Engineer: The target is an MSMEG_6728 family protein from Actinomycetes, possibly just one domain of it.

Target sequence: MQTFLPVPDLRASARALDSKRLGKQRIETLQIMRALTVPGYGWQHHPAVRMWRGYRPAVMAYQRETCDAWTDRGYADTCLEKTEAALALDPEDAAR

Starting minibinder: DEEDRLTVFVDIYRDGENLLVLIAVMDGKGRDGLILDATIPDTEEGIRKLIKRAVEEAEGLSKSQRERLRRALEEIFKAFKEPDQEFVADV

Backbone model:
Amino acid sequence: MQTFLPVPDLRASARALDSKRLGKQRIETLQIMRALTVPGYGWQHHPAVRMWRGYRPAVMAYQRETCDAWTDRGYADTCLEKTEAALALDPEDAAR
Amino acid sequence: DEEDRLTVFVDIYRDGENLLVLIAVMDGKGRDGLILDATIPDTEEGIRKLIKRAVEEAEGLSKSQRERLRRALEEIFKAFKEPDQEFVADV
Repeated sequence: MQTFLPVPDLRASARALDSKRLGKQRIETLQIMRALTVPGYGWQHHPAVRMWRGYRPAVMAYQRETCDAWTDRGYADTCLEKTEAALALDPEDAAR
Repeated sequence: DEEDRLTVFVDIYRDGENLLVLIAVMDGKGRDGLILDATIPDTEEGIRKLIKRAVEEAEGLSKSQRERLRRALEEIFKAFKEPDQEFVADV
């Protein structure tokens, strides 16, 4: 069994971002999840997406932290539910 | 005035003859008025059509905000030079 990478502190990482970068990160993380789960999504060959291939639980965990940080600052968020919906499309089979 | 401000961000990635584009628009409350992902031809016409689409599809914007969004998007695509570039602007 390989457990190989230190997991960054996702909560601290999300909360260190200023509001503009945090807002952007929520949307980019949604984009990454769609690229991993939606057939024919145009961004799926982008280097950033390739980096996350096989790590959908970590992407979703980070998205929960970024969206929580966003709403904790008093902002409205639509990205969390959209990211969960994208994950649900192919939660365990996207690697095939 | 400040509550009328939009935050616009655009990611552009050149993939061969195409551009992969993300356009997102947030209002002063952080509400997402637009999250638009598209693959377009890397041409003046492709860019023009995408800008028109983004301005039309953005939700909850006044006429003034749509005009400012359109102008900001036009400026962003004029400034785009690198194969992988991102922009963030308050408009």

Where is the site?

Analyst: It spans a helical stretch including the target's Lys20, Lys24, Arg26, Ile27 and Glu28, the loop from Tyr41 to His46, and residues around Trp70 and Thr78. Every structure and binding outcome here is computed, and none is measured. Substituted residues are the binder's, and their contact partners are the target's.

Engineer: The first step is Asp37Pro with Val88Thr. Asp37, on the third strand, hydrogen-bonds to Gln31 and Tyr41, while Val88 rests on Lys20. Do they strengthen predicted binding?

Analyst: Yes, and both are carried forward. Pro37 loses the hydrogen bonds but stays against Tyr41, and Thr88 only grazes Lys20. Proline may suit the aromatic ring, though neither substitution is tested alone.

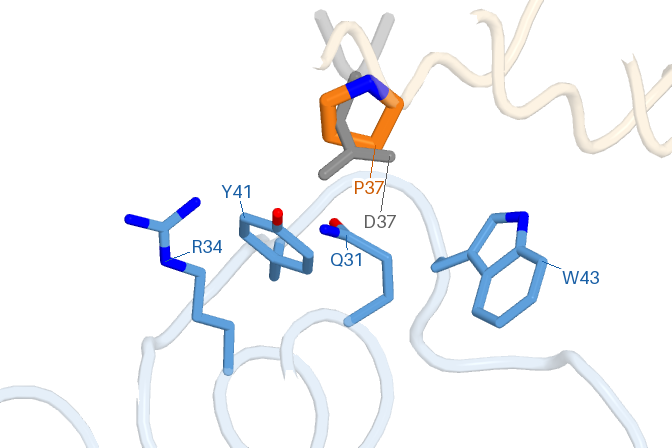
Asp37Pro near Gln31 and Tyr41, with the old side chain gray, the new one orange and target residues blue. The close-ups each come from a single predicted structure, whose polar contacts are dashed; a bond that most other predictions lack is treated as absent in the text.

Engineer: Next come Phe9Leu, Asp11Gly, Leu20Ile and Ile35Lys. Phe9 lies against Lys24, Asp11 salt-bridges it, Leu20 meets Trp43, His45 and His46, and Ile35 covers Ile27. Would this outcompete the best design so far?

Analyst: No, it is predicted to lose badly, with no reliable placement. Removing a salt bridge and putting charge beside hydrophobic Ile27 are both plausible causes.

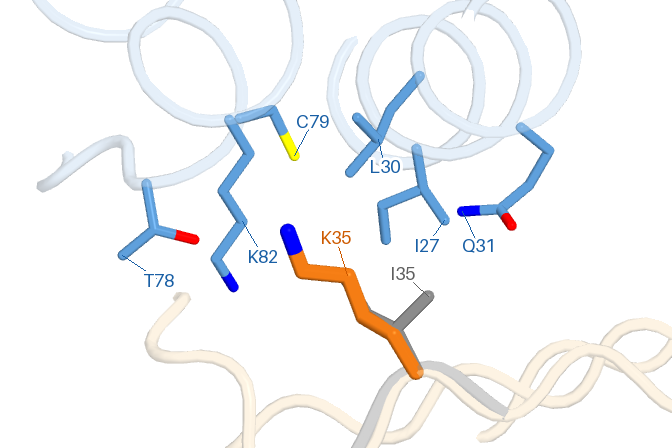
Ile35Lys near Ile27 and Gln31, overlaid on the earlier pose.

Engineer: Consider Asp11Glu, Lys29Pro, Asp32Ser and Asp90Met. The aspartates pair with Lys24, Arg26 and Lys20 respectively, and Lys29 brushes Tyr75. Stronger or weaker?

Analyst: Much weaker in the prediction, and the binding mode is uncertain. Two acids that faced positive side chains are gone, which may explain it.

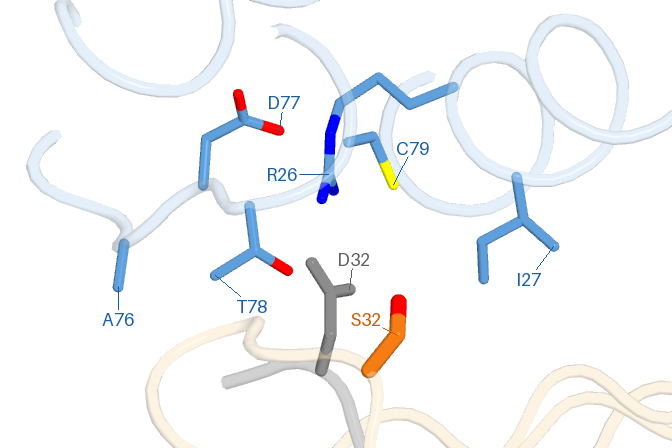
Asp32Ser near Arg26 and Thr78.

Engineer: Asp11Gly now comes with Ala38Val. Asp11 pairs with Lys24, and Ala38 hardly reaches Gly42. Improvement or regression?

Analyst: A large predicted regression, without a dependable pose. Glycine loses the salt bridge and favors strands poorly, but the bulkier valine could contribute too.

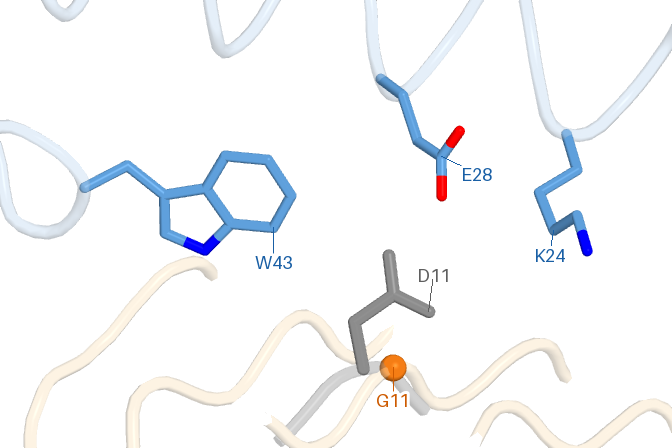
Asp11Gly near Lys24, Glu28 and Trp43.

Engineer: Asp15 skims His45, and Ala24 sits on Ile27. Do Asp15Ala and Ala24Ser strengthen binding?

Analyst: No, modelled binding gets weaker. Ala15 makes no lasting contact, and Ser24 still meets Ile27, where a hydroxyl probably fits less well than a plain methyl.

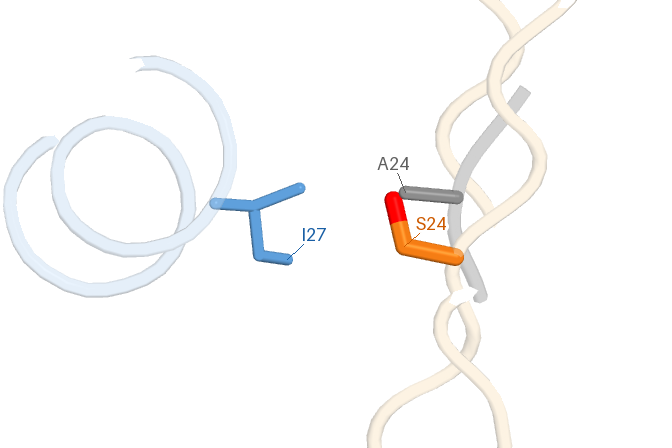
Ala24Ser beside Ile27.

Engineer: Take Val21Ile, Lys29Glu, Asp32Ala and Glu86Lys. Val21 and Lys29 graze Trp43 and Tyr75. Asp32 pairs with Arg26 and hydrogen-bonds to Thr78, and Glu86 pairs with Lys24. Would this beat the best design so far?

Analyst: No, it is expected to fall far behind, and no convincing complex emerges. Two salt bridges are removed, and Lys86 could repel Lys24.

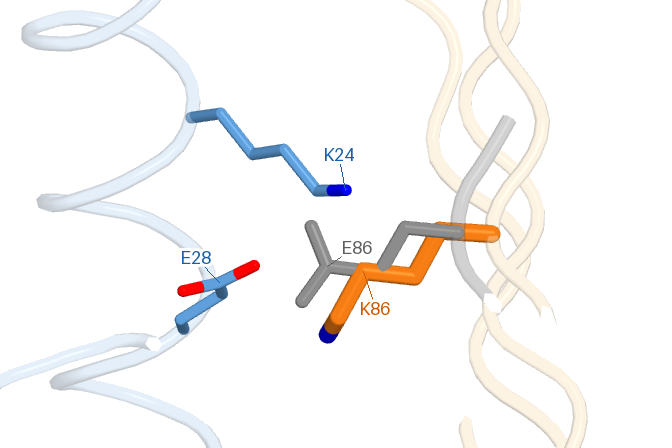
Glu86Lys near Lys24 and Glu28.

Engineer: Leu20Asp changes a second-strand residue that lies against Trp43, His45 and His46. Stronger or weaker?

Analyst: Stronger, by prediction, so it is kept. Asp20 nestles against Gly42 and Trp43 and hydrogen-bonds to the Trp43 backbone, an anchor leucine's side chain cannot offer. The binder's Asp11 also gains contacts with Met1 and Trp43. This substitution stands alone, so it earns the credit.

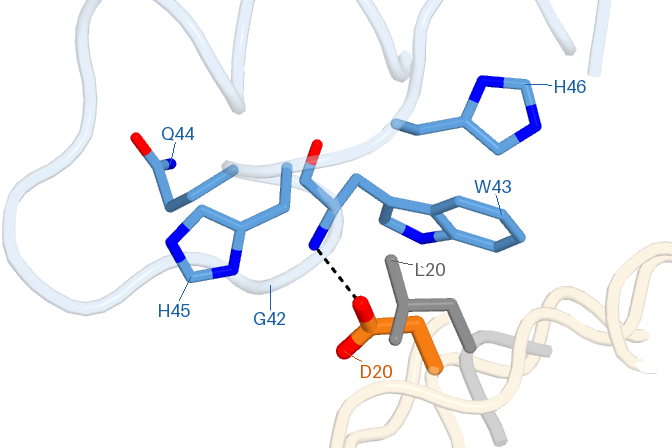
Leu20Asp beside the loop from Gly42 to His46.

Engineer: What about Tyr13Glu with Glu86Arg? Tyr13 lies against Trp43, His45 and His46, while Glu86 bonds to Met1, Gln2 and Lys24 but sits near negative Glu28. Improvement or regression?

Analyst: A large computed regression. Arg86 pairs with Glu28 and bonds to His46, but gives up the former bonds, and Glu13 scarcely reaches the loop. The new salt bridge apparently cannot repay those losses.

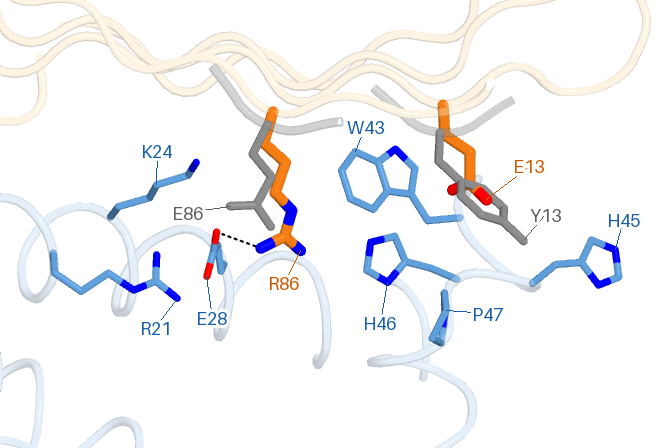
Glu86Arg and Tyr13Glu near Lys24, Glu28, Trp43 and His46.

Engineer: Val21 lightly touches Trp43, and Gly30, in a loop, skirts Arg26, Trp70, Tyr75 and Ala76. Do Val21Pro and Gly30Pro strengthen binding?

Analyst: No, predicted binding gets much weaker. Pro30 settles on Tyr75 and the binder's Asp32 gains contacts, while its Asp84 leaves His46. The contacts hardly explain the drop, but proline may disrupt the strand or strain the loop.

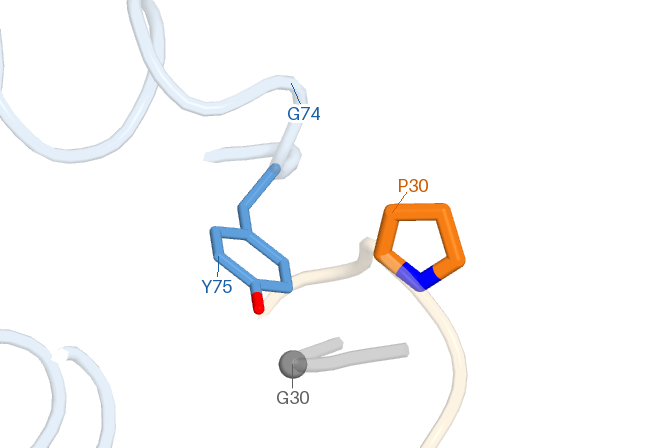
Gly30Pro near Gly74 and Tyr75, with the old binder overlaid on the new pose.

Engineer: Now Tyr13Gln, Gly30Ile, Phe87Tyr and Thr88Trp. Tyr13 rests on the Trp43 loop, and the others have only glancing contacts. Would this outcompete the best design so far?

Analyst: No, it is modelled as far worse and finds no trustworthy position. Losing the Tyr13 ring is one suspect, and added bulk at 30 and 88 is another.

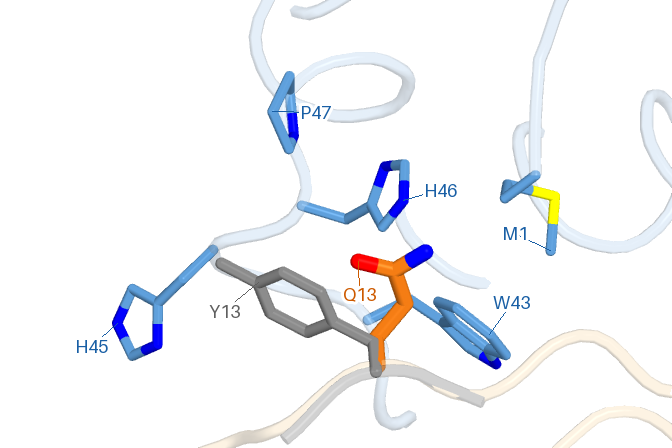
Tyr13Gln near Trp43, His45 and His46, overlaid on the earlier pose.

Engineer: Pro37Arg replaces the proline lying on Tyr41. Stronger or weaker?

Analyst: Weaker, as predicted. Arg37 contacts Tyr41 and Trp43 and bonds to the Tyr41 backbone, yet hydrogen bonds to Met1, Gln2 and Thr78 disappear elsewhere. The long side chain may shift how the binder sits.

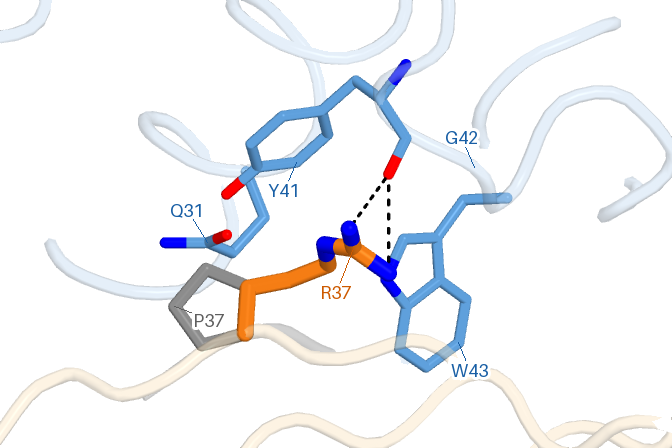
Pro37Arg near Tyr41 and Trp43.

Engineer: On the first strand, Thr7 touches Lys20, and Phe9 touches Lys20 and Lys24. Are Thr7Tyr and Phe9Asp an improvement or a regression?

Analyst: A predicted regression. Tyr7 stays on Lys20 and Asp9 salt-bridges Lys24, but bonds to Met1 and Gln2 are lost. Lys24 already has two acidic partners, so a third may be worth less than a ring against its hydrocarbon stem.

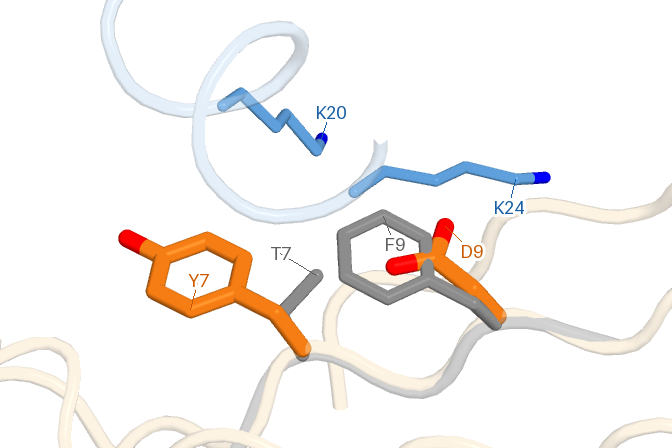
Phe9Asp and Thr7Tyr near Lys20 and Lys24.

Engineer: Val21 grazes Trp43, and Pro37 rests on Tyr41. Do Val21Trp and Pro37Asn strengthen binding?

Analyst: No, computed binding stays about the same, so neither is kept. Trp21 remains peripheral, while Asn37 hydrogen-bonds to Gln31, Trp43 and the Tyr41 backbone. A compact polar residue seems tolerable there, though the extra bonds bring this pair no advantage.

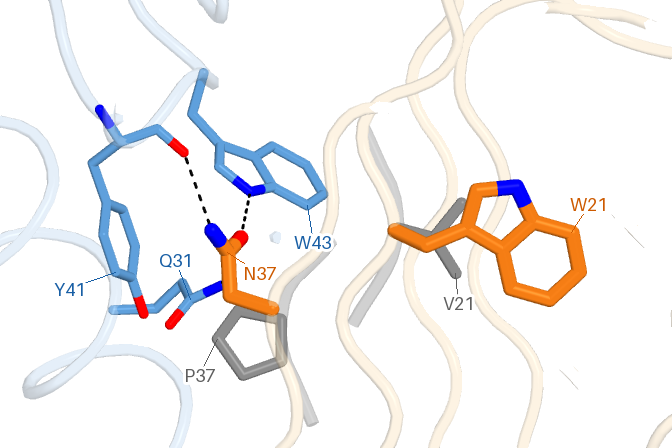
Pro37Asn and Val21Trp near Gln31, Tyr41 and Trp43.

Engineer: Gly28Ala, Thr43Ser and Leu61Ile are in loops, and Glu67Arg is in the second helix. None of the old residues steadily touches the target. Would this beat the best design so far?

Analyst: Yes, it is predicted to win, and all four are carried forward. The new residues also stay off the target, and the binder's Asp32 loses its bond to Thr78, so contacts do not explain the gain. An effect on the binder's own fold is possible.

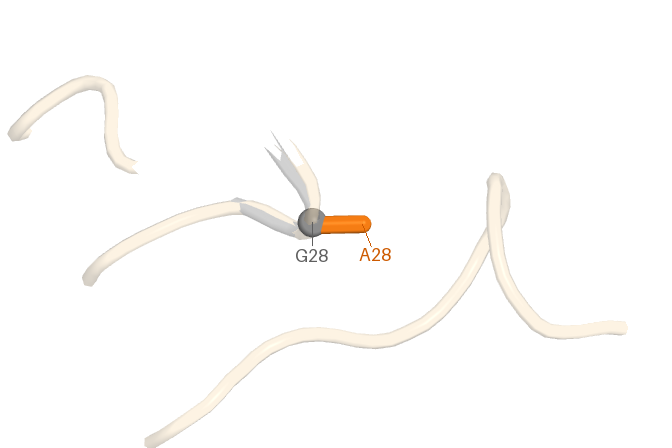
Gly28Ala, with no target residue close enough to draw.

Engineer: Consider Thr7Ile, Asp11Trp, Tyr13Asp and Asp32Arg. The old residues engage Lys20, Lys24, the Trp43 loop and Arg26 respectively. Stronger or weaker?

Analyst: Much weaker in the model, with no credible docking. Two salt bridges and the tyrosine ring go together, and Arg32 would probably repel Arg26.

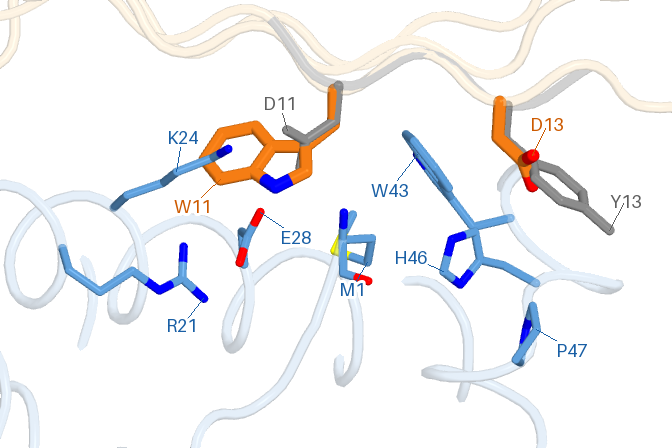
Asp11Trp and Tyr13Asp near Lys24, Trp43 and His46, overlaid on the earlier pose.

Engineer: Take Phe9Tyr, Asp20Asn, Lys29Ala and Glu86Asp. Phe9 lies on Lys20 and Lys24, Asp20 bonds to the Trp43 backbone, Lys29 brushes Tyr75, and Glu86 reaches Met1, Gln2 and Lys24. Improvement or regression?

Analyst: A large predicted regression. Tyr9 and Ala29 bond to the backbone at Lys20 and Ala76, but Asn20 loses the Trp43 hydrogen bond, and Asp86 keeps Lys24 without Met1 or Gln2. Exact charge and reach may matter, though no single cause is isolated.

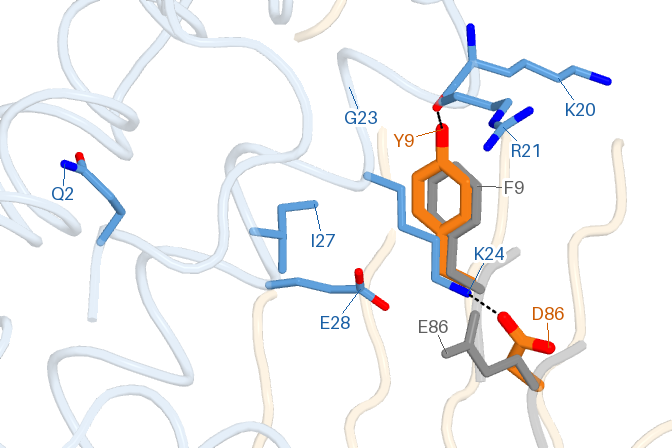
Glu86Asp and Phe9Tyr near Gln2, Lys20, Lys24 and Ile27.

Engineer: Which design is best overall?

Analyst: The one carrying Leu20Asp, Gly28Ala, Asp37Pro, Thr43Ser, Leu61Ile, Glu67Arg and Val88Thr. It is predicted to bind far better than the start, with a confidently modelled interface.

Final sequence: DEEDRLTVFVDIYRDGENLDVLIAVMDAKGRDGLILPATIPDSEEGIRKLIKRAVEEAEGISKSQRRRLRRALEEIFKAFKEPDQEFTADV

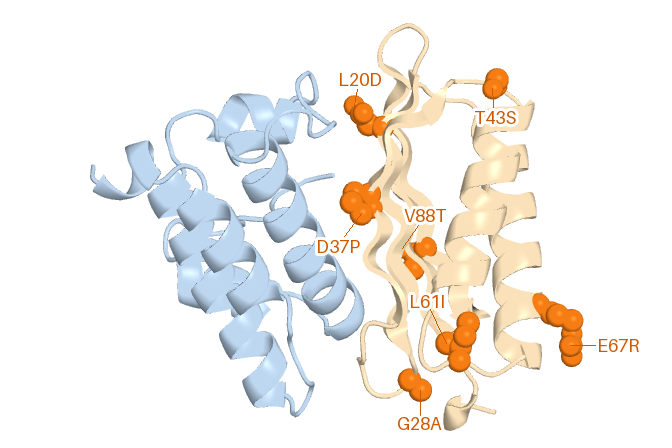
The whole final complex, with the target pale blue, the binder pale orange and the changed side chains as orange spheres.

Engineer: What does this target want from a binder?

Analyst: The predictions favor acids facing its positive residues: Asp11 and Glu86 at Lys24, Asp32 at Arg26, and Asp90 at Lys20. They favor aromatic Phe9 against the lysines, and nonpolar Leu22, Ala24 and Ile35 over Ile27. Along the target's Tyr41 to His46 loop, they favor Tyr13 for its ring, Asp20 for a backbone hydrogen bond, and a compact residue at 37.

They disfavor arginine at 37 and variants that remove those acids, lose the Tyr13 ring, put polar groups against Ile27 or add prolines at 21 and 30. Most of that evidence comes from combined substitutions, so the preferences for Asp20 over leucine and Pro37 over arginine are the clearest.